Interviewer: The target is the FKBP-type PPIase domain of trigger factor from Geobacter sulfurreducens: GHFAVIDFTGYVDGVPFEGGSAESYQLELGSGRFIPGFEEQIVGMKTGESKSMSLNFPEDYWNKDLAGKEARFDVILSEIKVKELP

The starting binder is a nanobody: EVQLVESGGGLVQPGGSLRLSCAASGRTDDDYDMAWFRQAPGQEREFVAGIIWEEDKTLYADSVRGRFTNSRDNSKNTLYLQMNSLRAEDTAVYYCAAMPASPFPQPRRADRYDYWGQGTLVTVSS

The predicted pose of the binder on its target:
Amino acid sequence: GHFAVIDFTGYVDGVPFEGGSAESYQLELGSGRFIPGFEEQIVGMKTGESKSMSLNFPEDYWNKDLAGKEARFDVILSEIKVKELP
Amino acid sequence: EVQLVESGGGLVQPGGSLRLSCAASGRTDDDYDMAWFRQAPGQEREFVAGIIWEEDKTLYADSVRGRFTNSRDNSKNTLYLQMNSLRAEDTAVYYCAAMPASPFPQPRRADRYDYWGQGTLVTVSS
């Protein structure tokens, strides 16, 4: 497993939404922690690369303000880390 | 690493009540989303109730809404499930689960939780 260290900002209808941004977040690739499709969009990015991506929240997402809505994420990949053994 | 220990299970008649507790220990200074799942013999593990760390928002499966109350103490190290108006179909092993808080949690999905307790049996029978 690898970790991607990312900065991201999410927008719904062009407006940043609460809980949709973070800096230096360590995302374990293959973990499934993020919205479906997010990790797949990170695959193939290079360190230092910025990417804008669009994803849909699941229709049954727990937050009704986001459920079923399309979000755009501006993502910066700052580092790829290899999972360290204990 | 977090250890979870459930307690409060037992035998109760239909219409009765039980209160389950889940004590978290170990590295509890991190933020965790927590949930209750249950599994009856021959069935898949199913979501019962959950709490999202940042909003302290509680979520319930439709089958338990209005009968069960999920809550967390002020330290956020103990999760409670108050179960009222119990029915035979509530019979199951109840599990406490935890995962690190994340920006986009999926609290109803069992495969997202890293830490699990050993379970506590609830039997609803006359």

Where do they meet?

Designer: The binder's CDR3 loop places P103 and F104 in a hydrophobic pocket lined by target residues including F8, Y25, F34, I35, F57 and F73. On one flank, CDR2 and CDR3 surround target W62; on another, binder D114 forms a salt bridge with target R33. Numbering is sequential along each chain, without an antibody scheme. All structures and outcomes here are computed rather than measured, and real binding may differ.

Interviewer: What happens to binding when the binder carries F104L and R108L?

Designer: It is predicted to improve. Leucine 104 keeps most of the pocket contacts, reaches target F38 and makes a backbone hydrogen bond with target G19. L108 rests against target W62, which arginine only grazed. Either substitution could be responsible, and both enter the working design, the baseline for the next step.

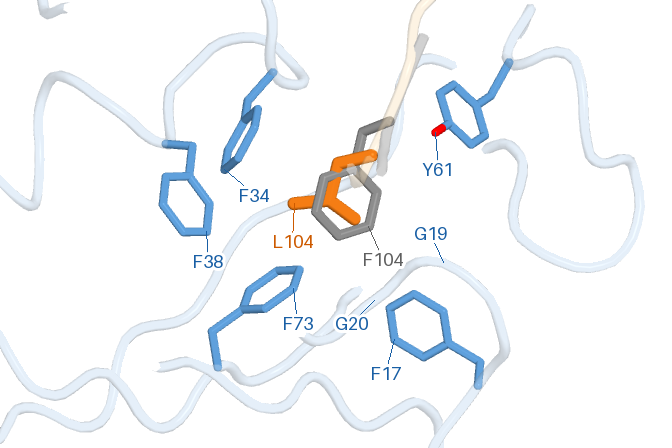
F104L, with the old side chain gray, the new one orange, and target residues including G19, F34 and F38 blue. The close-ups each come from a single predicted structure, whose polar contacts are dashed; the text goes by what most predictions agree on, which may be fewer bonds.

Interviewer: P103W would impair recognition of the target. True?

Designer: True, and severely, in the prediction. Proline fits against target F8, Y25 and F34, whereas the tryptophan variant cannot be placed reliably. The loop may depend on proline's compact, rigid ring.

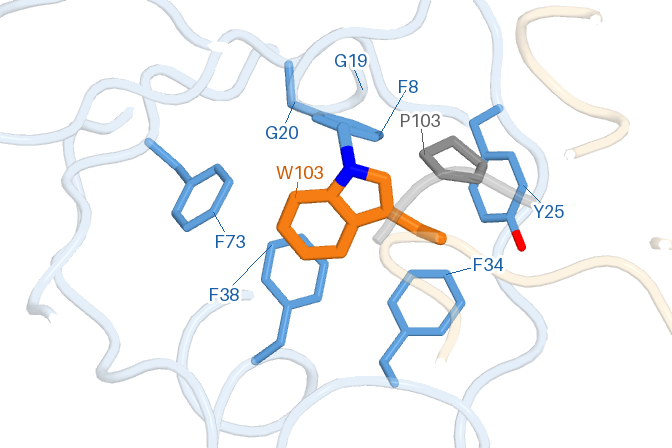
P103W beside target F8, Y25 and F34.

Interviewer: Your verdict on L59G with L104F: tighter, looser or the same?

Designer: Predicted to be looser, with no dependable bound structure. Glycine removes the side chain that touched target W62, and phenylalanine reverses the earlier pocket substitution. Their effects cannot be separated.

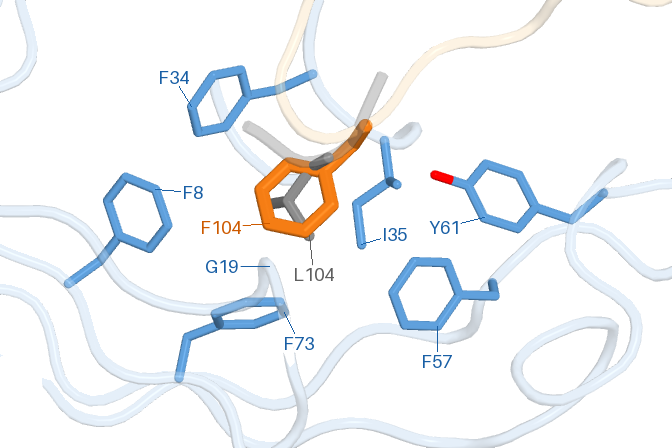
L104F among target F8, F34, I35 and F57.

Interviewer: What would you anticipate from L104Y with R112I?

Designer: A large predicted decline, with the binder's placement uncertain. Tyrosine brings bulk and a hydroxyl to a greasy pocket, while isoleucine cannot reproduce arginine's side-chain hydrogen bond to the target G32 backbone. Either might hurt.

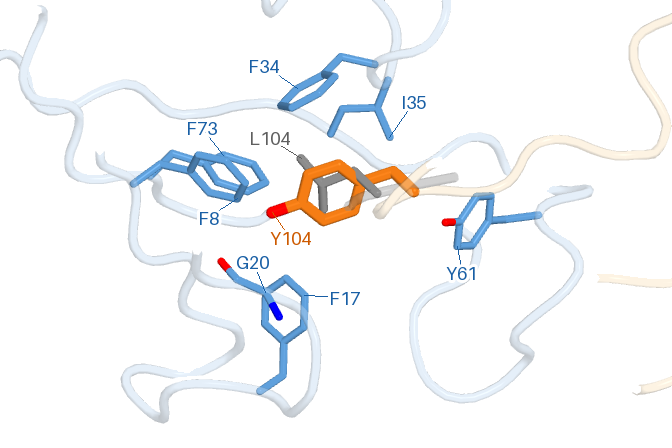
L104Y among target F8, F17, F34 and F73.

Interviewer: Would A101R be a gain or a loss for binding?

Designer: Neither is expected. Both side chains only brush target Y25, which may explain the indifference. The working design keeps alanine.

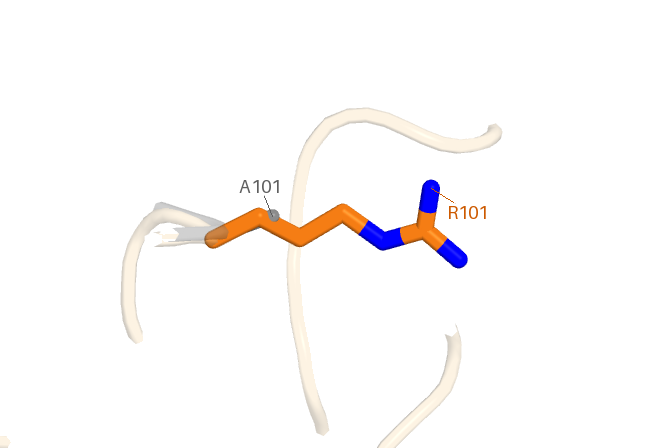
A101R, with no target residue near enough to draw.

Interviewer: Weaker or stronger with P103S and L104I?

Designer: Much weaker, by prediction, and no trustworthy arrangement emerges. Both original residues occupy the pocket. Serine may loosen the loop, and isoleucine, branching nearer the backbone than leucine, may fit poorly.

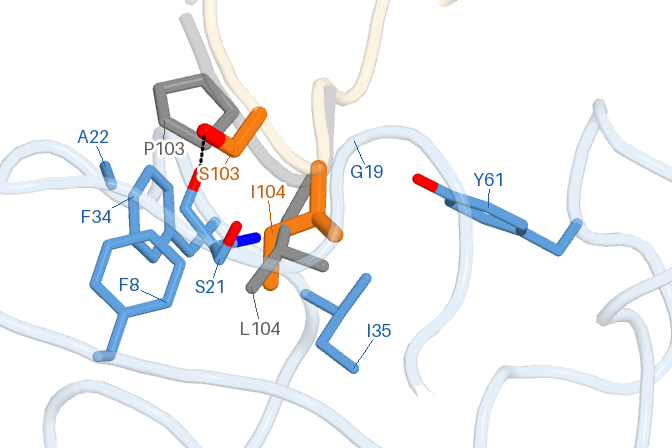
P103S and L104I near target F8, F34 and I35.

Interviewer: How does binding respond to P103L with L108I?

Designer: It is expected to deteriorate sharply. Proline lay in the pocket and L108 against target W62, but their replacements cannot be located with confidence. Staying hydrophobic at both positions is apparently not enough.

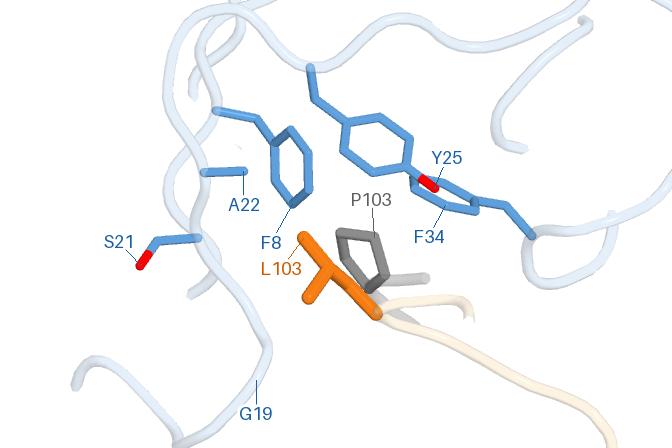
P103L near target F8, Y25 and F34.

Interviewer: M99R with P107I would impair recognition. True?

Designer: Not true; predicted recognition improves. Methionine hardly reached target R33, while arginine donates a hydrogen bond to its backbone. Isoleucine preserves proline's contact with target W62. Some hydrogen bonds disappear, including those from the binder's P105 backbone to target Y61 and W62, but the trade seems favorable overall. Both substitutions join the working design.

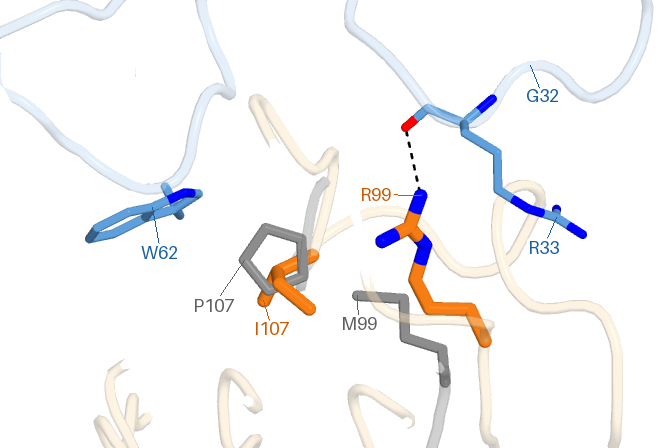
M99R and P107I with target G32, R33 and W62.

Interviewer: Tighter, looser or the same with E54L?

Designer: Tighter, as computed. Neither residue at this CDR2 position makes lasting contact with the target, and the only new feature is binder R99 nearing the like charge of target R33. The contacts don't explain the gain. The working design takes L54.

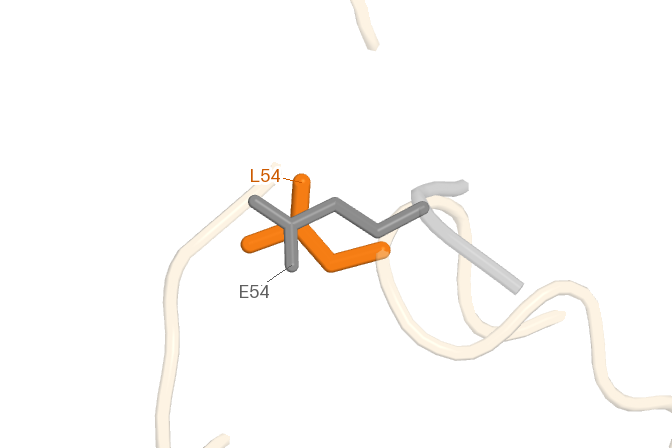
E54L, with no target residue within drawing range.

Interviewer: What outcome would you expect from S102N?

Designer: A steep predicted decline. Serine hydrogen-bonds to the target R33 backbone and touches target F34. Asparagine touches target Y25 and F34 but loses that bond, and the backbone bond that binder L104 now makes with target I35 goes too. The larger side chain may nudge the loop out of position.

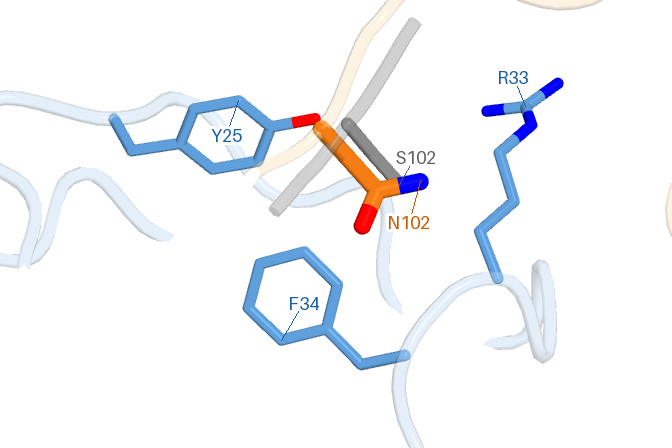
S102N beside target Y25, R33 and F34.

Interviewer: Is E55G with L104F a gain or a loss?

Designer: A large loss is predicted. Glycine gives up glutamate's contact with target W62. Phenylalanine reaches target F17 and G20 but lacks leucine's contact with F38 and backbone bond with I35. The damage could arise at the flank, the pocket or both.

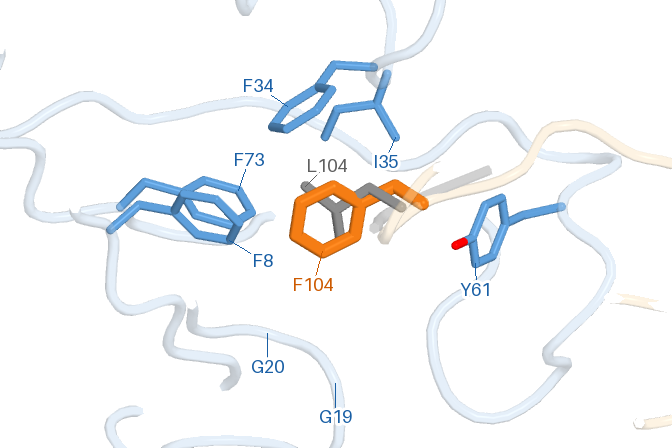
L104F among target G20, F34, I35 and F73.

Interviewer: Is binding weaker or stronger with S102R and L104F?

Designer: Far weaker in the prediction, with no reliable structure to inspect. Serine's bond to target R33 and leucine's pocket fit are both at risk, plausibly because the replacements are bulkier.

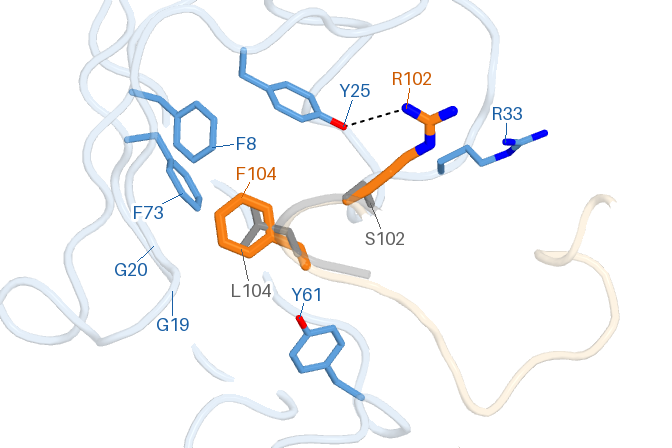
S102R and L104F near target F8, Y25 and R33.

Interviewer: What happens with L59R and P105D?

Designer: Modelled binding deteriorates greatly. Arginine keeps leucine's contact with target W62 and bonds to its backbone, but approaches the positive target K64. Position 105, previously in light contact, gains a backbone bond to target Y61. Meanwhile, binder R99 and S102 lose their bonds to target R33, which may outweigh the additions.

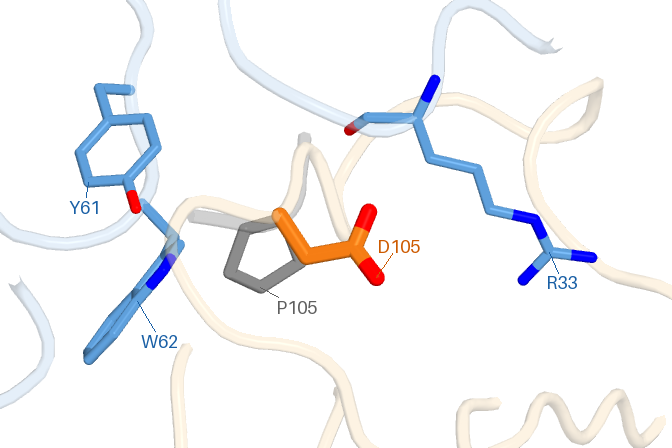
P105D near target R33, Y61 and W62.

Interviewer: True or false: L108T would impair recognition?

Designer: True, according to the prediction. Threonine exchanges leucine's contact with target W62 for a hydrogen bond to the target D60 backbone, and binder Q106 loses its bond to target F34. Covering the tryptophan seems worth more than the polar contact.

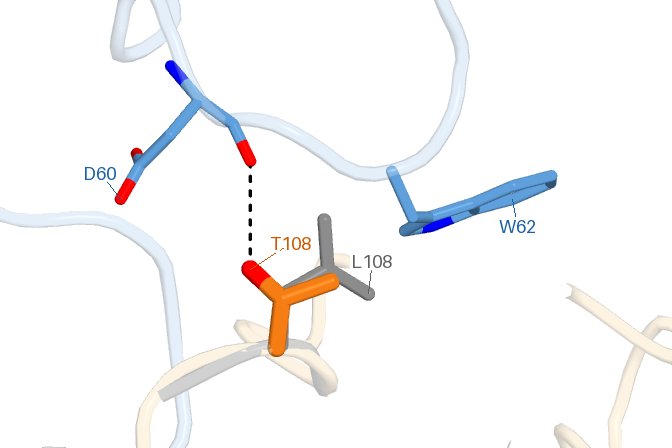
L108T beside target D60 and W62.

Interviewer: Your verdict on P103V with R112S?

Designer: Much looser, as modelled. Valine touches the same target residues as proline, F8, Y25 and F34, and R112 by this step only skims target G32, a contact serine drops. These contacts explain little; losing proline's backbone constraint is one possibility.

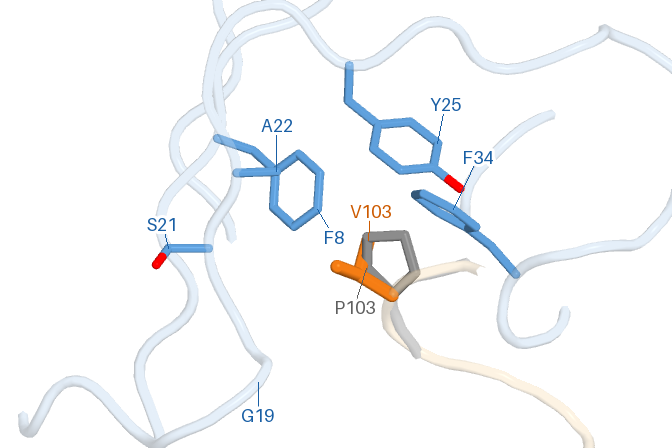
P103V against target F8, Y25 and F34.

Interviewer: What would you anticipate from R99K?

Designer: A decline in predicted binding. Lysine keeps the charge but loses arginine's bond to the target R33 backbone, and binder S102 loses its bond there too. Arginine's reach and hydrogen-bonding geometry appear to matter more than charge alone.

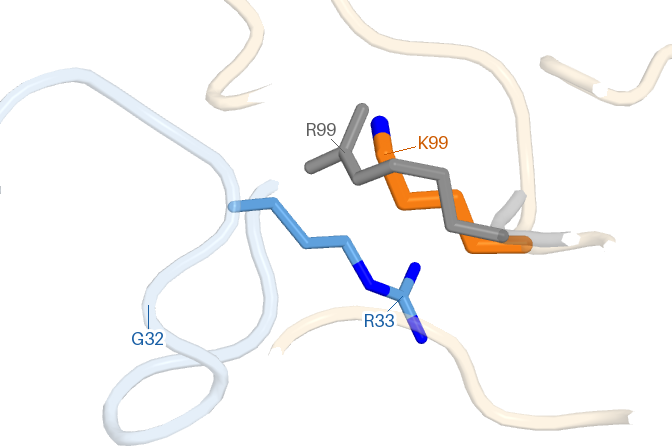
R99K near target G32 and R33.

Interviewer: Would L59S with S102I be a gain or a loss?

Designer: A heavy loss is expected. Serine 59 scarcely reaches target W62, where leucine made good contact. Isoleucine 102 touches target R33 but has no hydroxyl to bond with its backbone, and binder R99 also lets go. Both flanks may suffer.

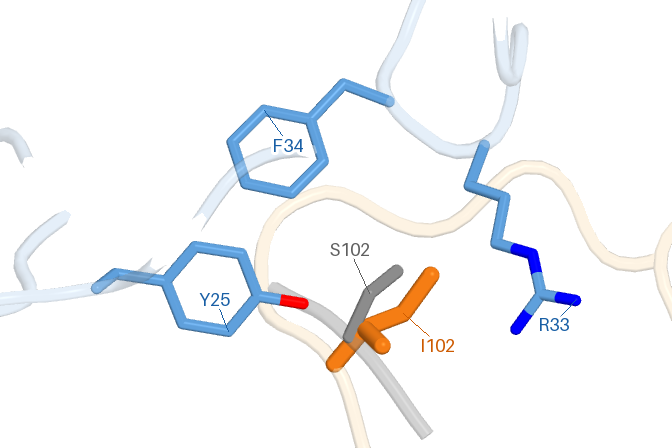
S102I beside target Y25, R33 and F34.

Interviewer: Weaker or stronger with E55I?

Designer: Neither, by prediction. Isoleucine retains the contact with target W62 and adds one with target E18, suggesting that glutamate's charge is dispensable here. The working design keeps E55.

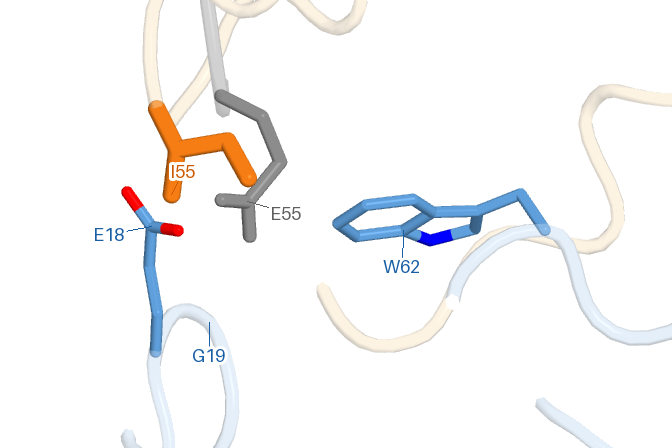
E55I with target E18, G19 and W62.

Interviewer: What happens when the binder carries L104I and R109F?

Designer: Binding is predicted to deteriorate badly. Isoleucine keeps most of leucine's pocket contacts but misses target F8, while binder Q106 loses its hold on target F34, I35 and P36. Phenylalanine 109 leans on target D60, which arginine only grazed. An altered pocket fit is plausible, though neither substitution is tested alone.

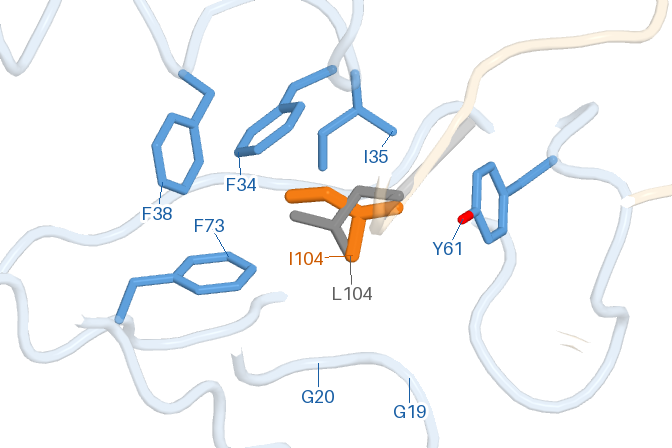
L104I among target F34, I35, F38 and F73.

Interviewer: Which design comes out best overall?

Designer: The one carrying E54L, M99R, F104L, P107I and R108L. It is predicted to bind far better than the start, with a confidently modelled interface: EVQLVESGGGLVQPGGSLRLSCAASGRTDDDYDMAWFRQAPGQEREFVAGIIWLEDKTLYADSVRGRFTNSRDNSKNTLYLQMNSLRAEDTAVYYCAARPASPLPQILRADRYDYWGQGTLVTVSS

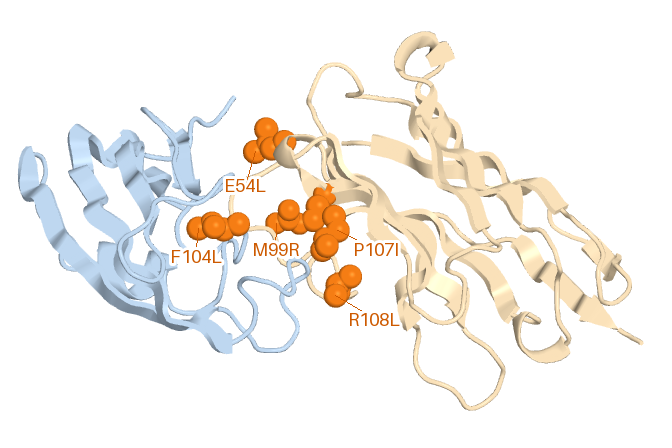
The final complex, with the target pale blue, the binder pale orange and side chains that differ from the start as orange spheres.

Interviewer: So what does this target want from a binder?

Designer: In the aromatic pocket, the predictions favor proline at binder position 103 and leucine at 104. Every step replacing either fares worse, although only P103W does so without an accompanying substitution.

Beside the pocket, they favor hydrogen bonds to the target's backbone: arginine at 99 and a small serine at 102 for target R33, and glutamine at 106 for target F34. Binder D114 supplies the salt bridge, though neither it nor Q106 is varied.

Around target W62, they favor nonpolar contact, most clearly from binder L108, alongside I52, L59 and I107. Leucine is also preferred at 54, for unexplained reasons, while 55 and 101 tolerate isoleucine and arginine respectively.

The predictions argue against enlarging 102, replacing P103, putting aromatics or isoleucine at 104, and trading contact with target W62 for a new hydrogen bond.